A minibinder for a carboxypeptidase regulatory-like domain-containing protein

The target was a carboxypeptidase regulatory-like domain-containing protein from Chitinibacteraceae, and its partner was a 74-residue minibinder built from beta strands.

Target sequence: MSKRKQILAGSLLALSLLGTHAWADDMATMQPQTTANGAEYVSGGVGDEEMSQLKSVEKDYNMRLLFTGRDGEYQSGVKVQVTDAKGNVALDTTTSGPYLLAKLPAGRYKVNAQLDDNAQTRTTVVNERGAKEVHFTW

Starting binder sequence: GRPEREVDQLVIRIRTPGKPERLIAIFYEELTVEVTEDEVLFTVRDPSGKWRDFRFRKGPDRTIEYYTQRIPVQ

The site on the target included the strand residues E73, Y74 and Q75, the loop residues V46, G47, D71 and S76, and the helical residues W23 and D48. All structures and outcomes here were computed, so they are plausible predictions that no experiment has checked. Each variant was ranked against the reference, the best design up to that point, which at first was the starting binder.

Trial 1 made the change A25->T in binder strand 2. The starting binder could not be placed reliably on the target, so the alanine had no assignable contacts. The change rendered the binder less potent in predicted binding. The variant's placement was also uncertain, leaving no structural explanation.

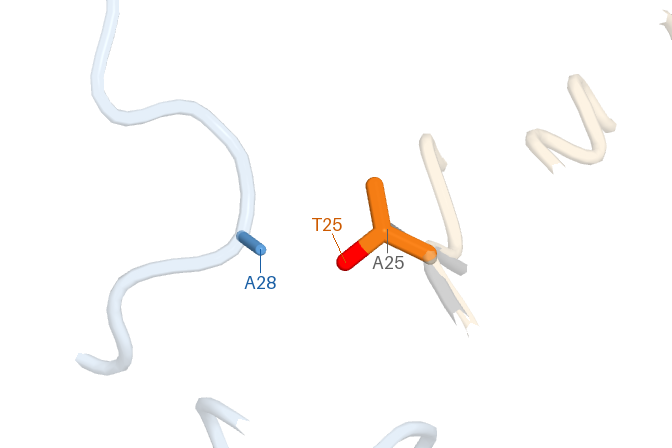
A25->T near target A28, with the old binder laid onto the new pose, the old side chain in gray, the new one in orange and the target in blue. Each close-up shows one of several predicted models, with close polar atoms joined by dashes; only those that persist from model to model count as bonds in the text.

Trial 2 tried I24->M next door, where the isoleucine's partners were likewise unknown. In the predictions, the change appeared to compromise binding. Methionine favors strands less than isoleucine does, but without a dependable pose that explanation remained a guess.

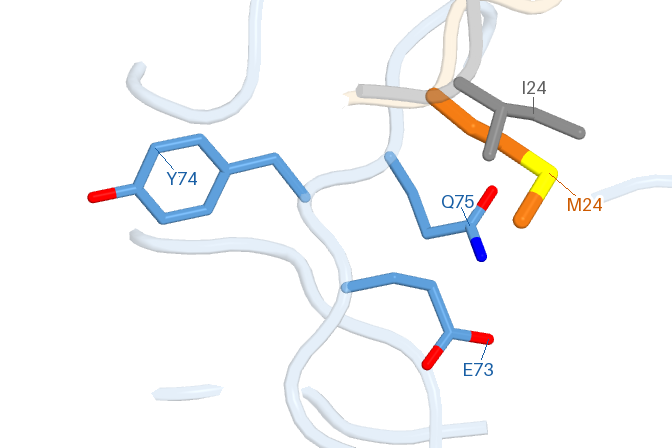
I24->M with target E73, Y74 and Q75.

Trial 3 put R13->Y into strand 1, replacing an arginine with no established contacts. What this did to predicted binding was weaken it. The complex remained too uncertain to show why.

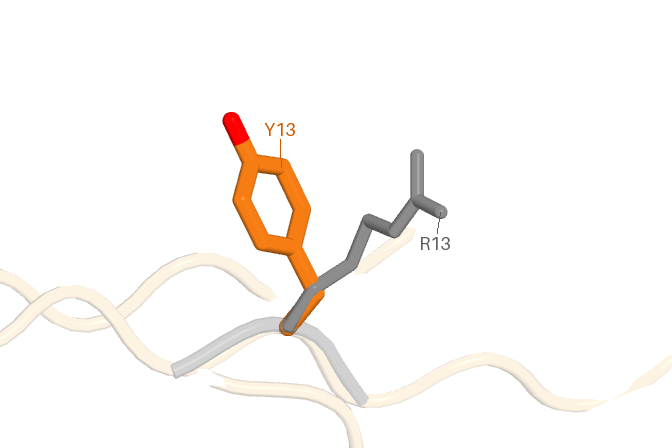
R13->Y, with the old binder laid onto the new pose and no target residue close enough to draw.

Trial 4 made D46->Y in strand 4, where the aspartate also had no known partners. The change rendered the binder far more potent in predicted binding, and this variant became the reference. A credible pose emerged, with binder Y46 lying against target D71 and E73 and hydrogen bonding to E73. An aspartate had probably been repelled by this acidic pair, whereas tyrosine offered a neutral ring and a hydrogen bond donor.

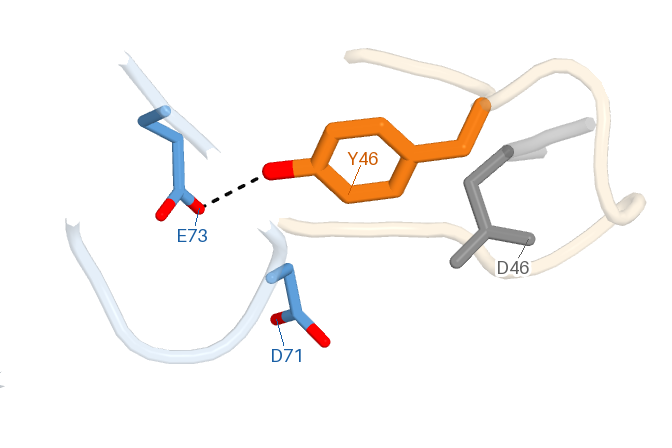
D46->Y with target D71 and E73.

Trial 5 tried E30->I in strand 3, at a glutamate that made no lasting contact with the target. As modelled, the change appeared to compromise binding severely. The binder could no longer be placed with confidence. No lost contact explained this, though the glutamate may have mattered to the binder's own structure.

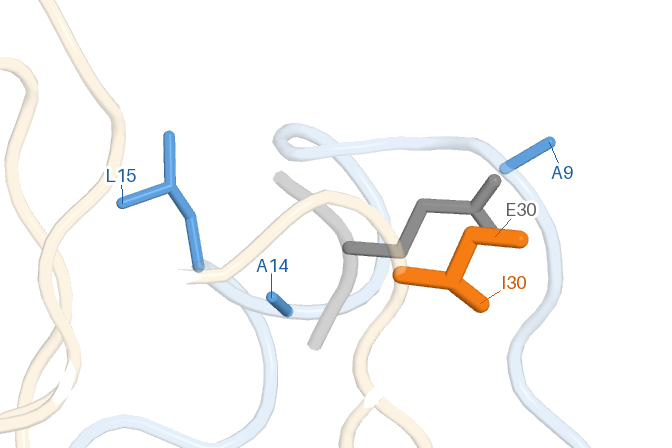
E30->I with target A9, A14 and L15.

Trial 6 made F54->R in strand 5, where the phenylalanine rested against target E73. Its effect on computed binding was to strengthen it, and the change was kept. Binder R54 formed a salt bridge with target E73, plausibly a better match for a carboxylate than a nonpolar ring. The pose moved as well, taking binder K50 off target D71 and breaking the salt bridge between binder R52 and target E73.

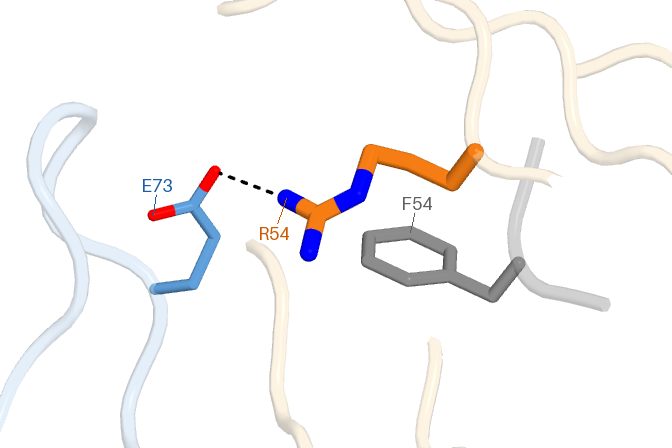
F54->R with target E73.

Trial 7 introduced L23->D in strand 2, where the leucine's backbone hydrogen bonded to target S76. This rendered the binder much less potent in modelled binding. The backbone bonds survived, although the pose shifted, which pointed to the side chain. Aspartate is a poor strand former and is costly to shield from water, and either property could have contributed.

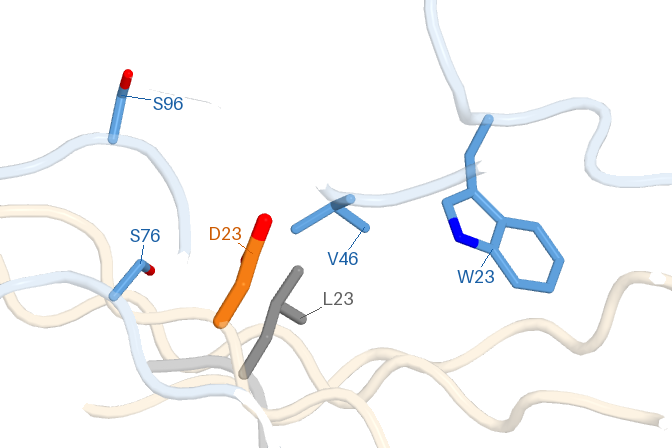
L23->D with target W23, V46, S76 and S96.

Trial 8 made Y66->H in strand 6, where the tyrosine only grazed target A9, L15 and W23. By the calculation, the change appeared to boost binding, and it joined the reference. The binder settled differently, and H66 had no persistent target partner. The smaller ring may have eased that adjustment, but no new contact accounted for the gain.

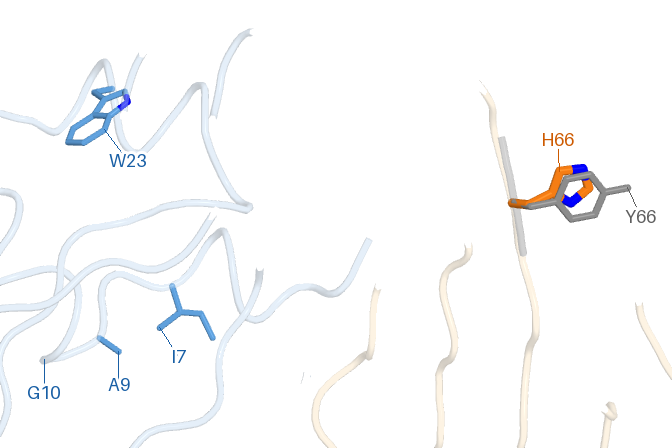
Y66->H with target I7, A9, G10 and W23.

Trial 9 tried P72->K further along that strand, where the proline sat against target D48. What the change did to predicted binding was strengthen it, so it was carried forward. Binder K72 made a backbone hydrogen bond to target D48. Proline lacks a backbone NH, so the benefit may have come from restoring that donor more than from adding a positive charge.

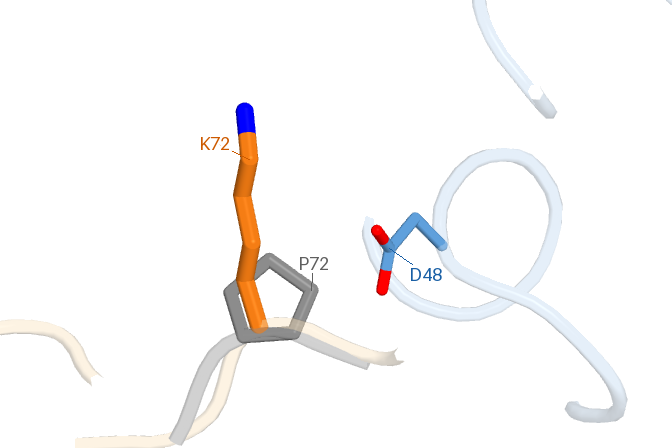
P72->K with target D48, the old binder laid onto the new pose.

Trial 10 put V11->W into strand 1, where the valine packed against target V46. The change was predicted to render the binder far less potent. The tryptophan reached target W23 as well as V46, and binder L23 also met W23. However, binder A25 left target V46, and binder K72 lost its hydrogen bond to target D48. The large ring probably made its contacts at the expense of more useful ones.

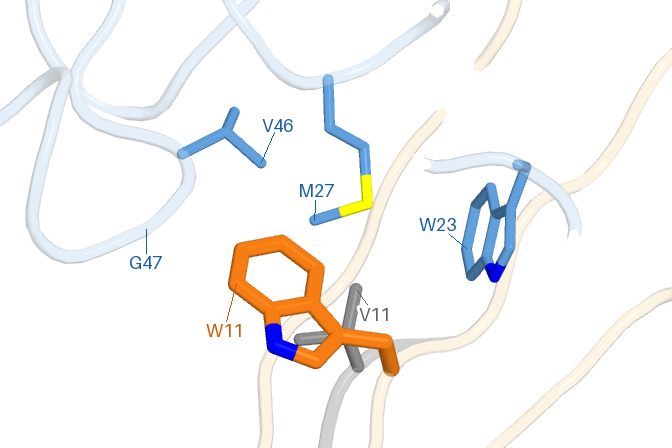
V11->W with target W23, M27, V46 and G47.

Trial 11 made Q69->R in strand 6, at a glutamine that lightly brushed target V46 and G47. In the model, this appeared to compromise binding badly. The arginine brushed the same residues, but the pose shifted and binder V11 and A25 both came away from target V46. A long, charged side chain seemed to sit poorly beside that hydrophobic contact.

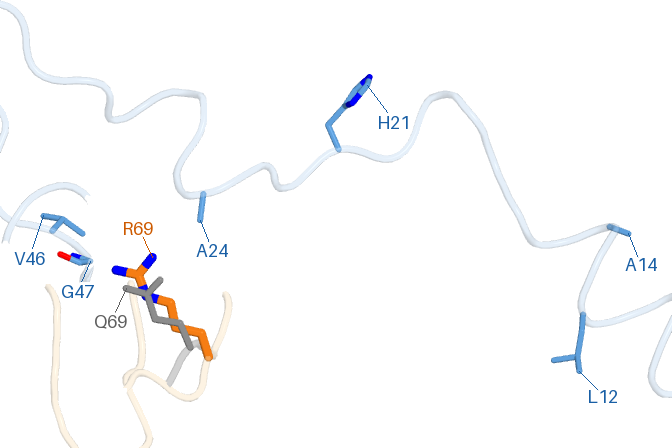
Q69->R with target L12, A14, H21, A24, V46 and G47.

Trial 12 tried I24->A in strand 2, where the isoleucine lay against target Q75. What this did to expected binding was weaken it greatly. The alanine only skimmed target Y74 and Q75, and binder Y46 lost its packing against target E73. A methyl group was probably too small to fill the space along the target strand.

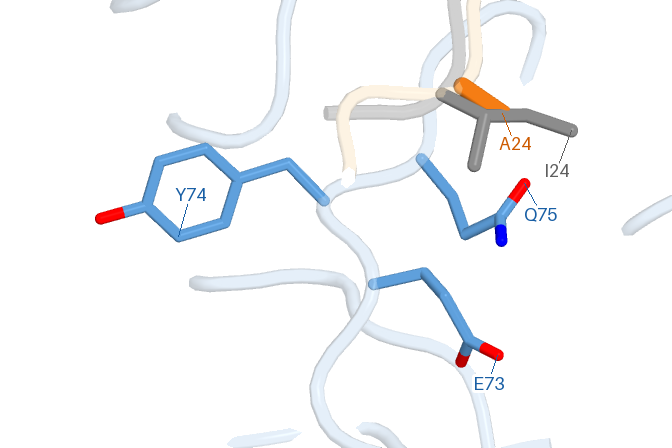
I24->A with target E73, Y74 and Q75.

Trial 13 made I71->V in strand 6, where the isoleucine contacted target G47 and D48. The change rendered the binder more potent in computed binding and entered the reference. Binder V71 packed against target D48 alone. Valine retains isoleucine's strand-friendly branching with one carbon fewer, and it may have fitted more comfortably, though the contacts did not establish this.

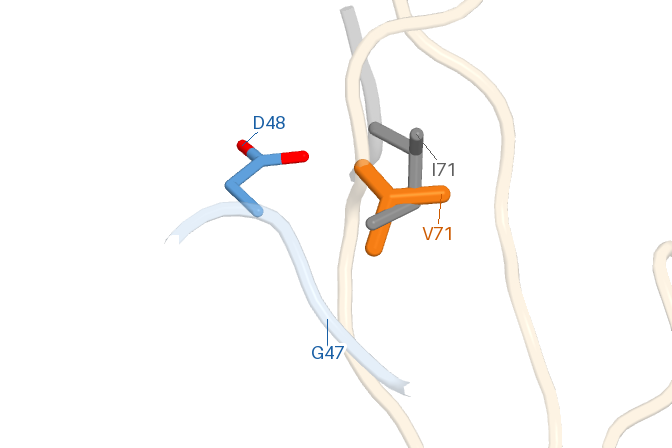
I71->V with target G47 and D48.

Trial 14 repeated Q69->R on the updated reference, where the glutamine still just reached target V46 and G47. According to the prediction, it again appeared to compromise binding heavily. This time the arginine packed against target V46, and binder I24 gained contact with target E73. Meanwhile binder A25, E65 and V71 parted from target V46, W23 and D48, respectively. Both arginine variants separated A25 from V46, suggesting a shared cause.

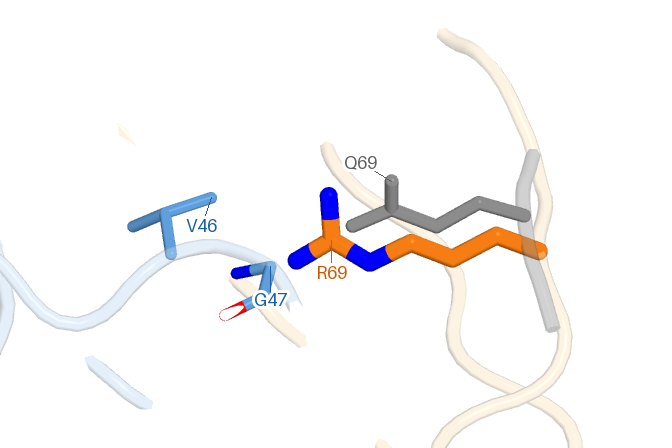
Q69->R with target V46 and G47.

Trial 15 introduced A25->K in strand 2. The alanine nestled against target V46 and Y74 and shared a backbone-to-backbone hydrogen bond with Y74. The predicted effect on binding was to weaken it sharply. The binder adopted a different pose, with K25 making backbone hydrogen bonds to target Q33 and T34. The original site probably could not accommodate a long, charged side chain.

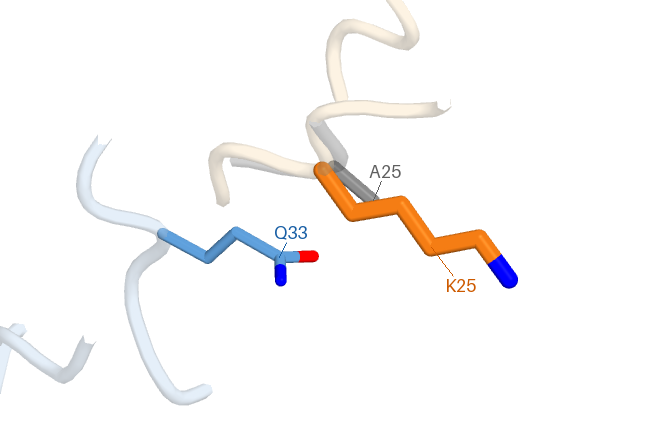
A25->K with target Q33, the old binder laid onto the new pose.

Trial 16 tried A25->Y at the same alanine, beside target V46 and Y74. This rendered the binder far less potent in predicted binding. The tyrosine retained the alanine's packing partners and backbone bond, but the binder shifted, pulling its V11 off target V46 and its V71 off target D48. Together with the lysine result, this suggested that room was limited at position 25.

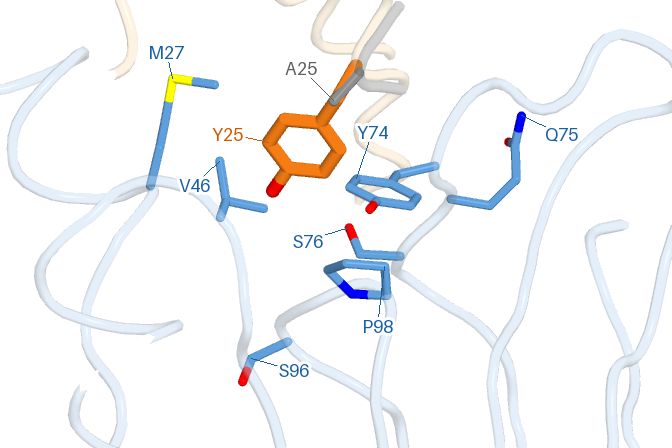
A25->Y with nearby target residues, including V46, Y74, Q75 and S76.

Trial 17 made Q9->Y in strand 1, where the glutamine had glancing contact with target V46, G47 and Y74. As computed, the change appeared to compromise binding greatly. The tyrosine only grazed those residues and target G45. Binder L23 took up contact with target V46 while binder A25 lost it, and binder K72 stopped packing against target D48. The ring likely disturbed its neighbors without finding a snug fit itself.

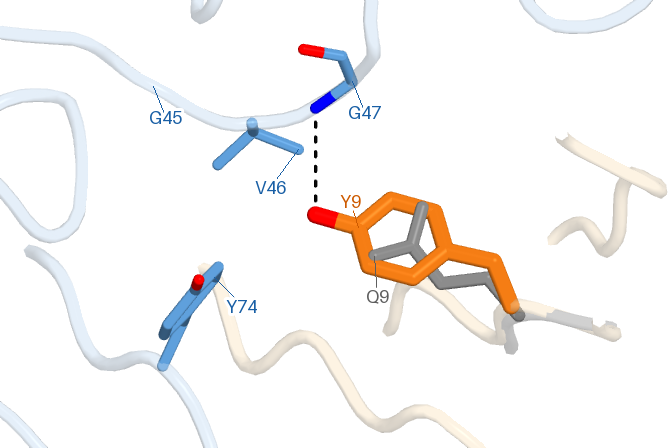
Q9->Y with target G45, V46, G47 and Y74, the old binder laid onto the new pose.

Trial 18 tried I26->K in strand 2, where the isoleucine leaned on target E73. What the change did to modelled binding was weaken it severely. No reliable pose remained. Although lysine might seem a natural partner for glutamate, isoleucine's shape and preference for strands probably mattered more here than charge.

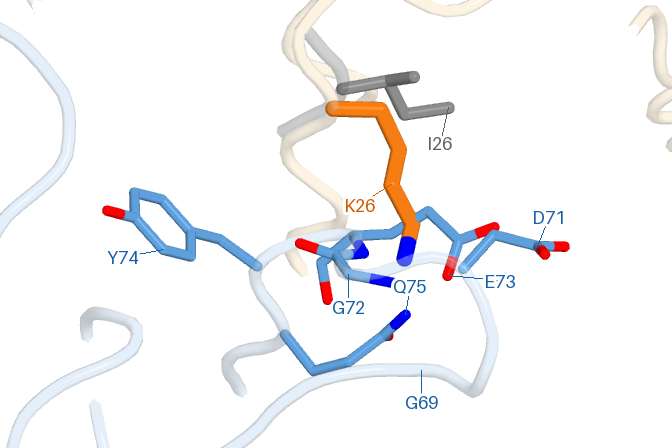
I26->K with target residues including D71, E73 and Q75, the variant laid onto the earlier design's pose.

Trial 19 made E21->P in a binder loop, where the glutamate had only faint contact with target S76 and G77. The change rendered the binder neither appreciably more nor less potent in predicted binding, and the reference stood. The proline just reached target S76, consistent with a peripheral position that contributed little.

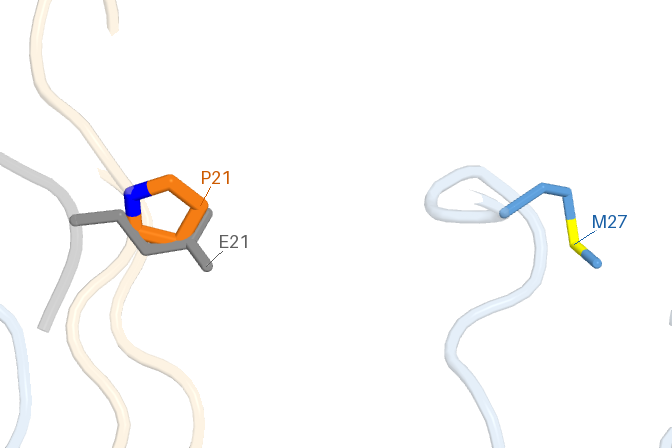
E21->P with target M27.

The best design overall was the variant from trial 13, carrying D46->Y, F54->R, Y66->H, I71->V and P72->K. It ranked far above the start, and its interface was predicted with confidence.

Final binder sequence: GRPEREVDQLVIRIRTPGKPERLIAIFYEELTVEVTEDEVLFTVRYPSGKWRDRRFRKGPDRTIEHYTQRVKVQ

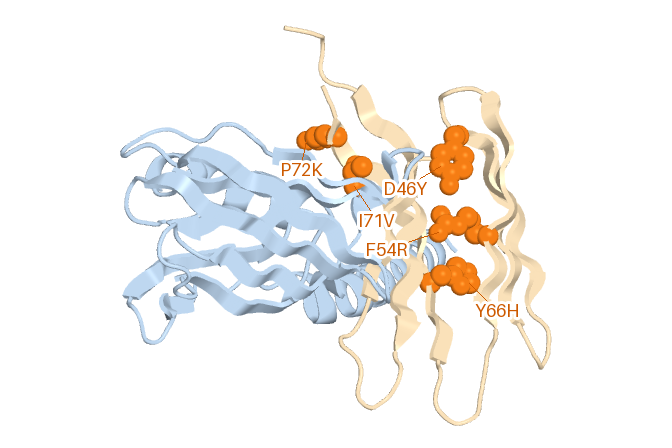
The final complex, with the target in pale blue, the binder in pale orange and the side chains that differ from the start as orange spheres.

The predictions favored a binder that paired strand 2 with the target's backbone, joining binder L23 to target S76 and binder A25 to target Y74. Along this strand they preferred leucine at 23, branched hydrophobic residues at 24 and 26, and a small alanine at 25, with binder F27 also lying against target Y74. Compact side chains at binder 11 and 25 covered target V46, and many of the large predicted losses came with disruption of that packing.

At the acidic target pair D71 and E73, the predictions favored tyrosine at binder 46 and arginine at 54, accompanied in the final model by salt bridges from binder K50 and R52 to D71. Beside target D48 they favored valine at binder 71 and a residue with a free backbone NH at 72, while histidine outranked tyrosine at binder 66 for unclear reasons. Binder R22 also formed a salt bridge with target D116, and binder R13, E65 and Y67 lay against target W23, although the value of those contacts was not isolated.

The changes to avoid, by these predictions, were added bulk at binder positions 9, 11 and 25, arginine at 69, charge at 23, 25 or 26, trimming I24, and isoleucine in place of E30. Near target V46, preserving the existing close fit appeared to matter more than reaching additional residues.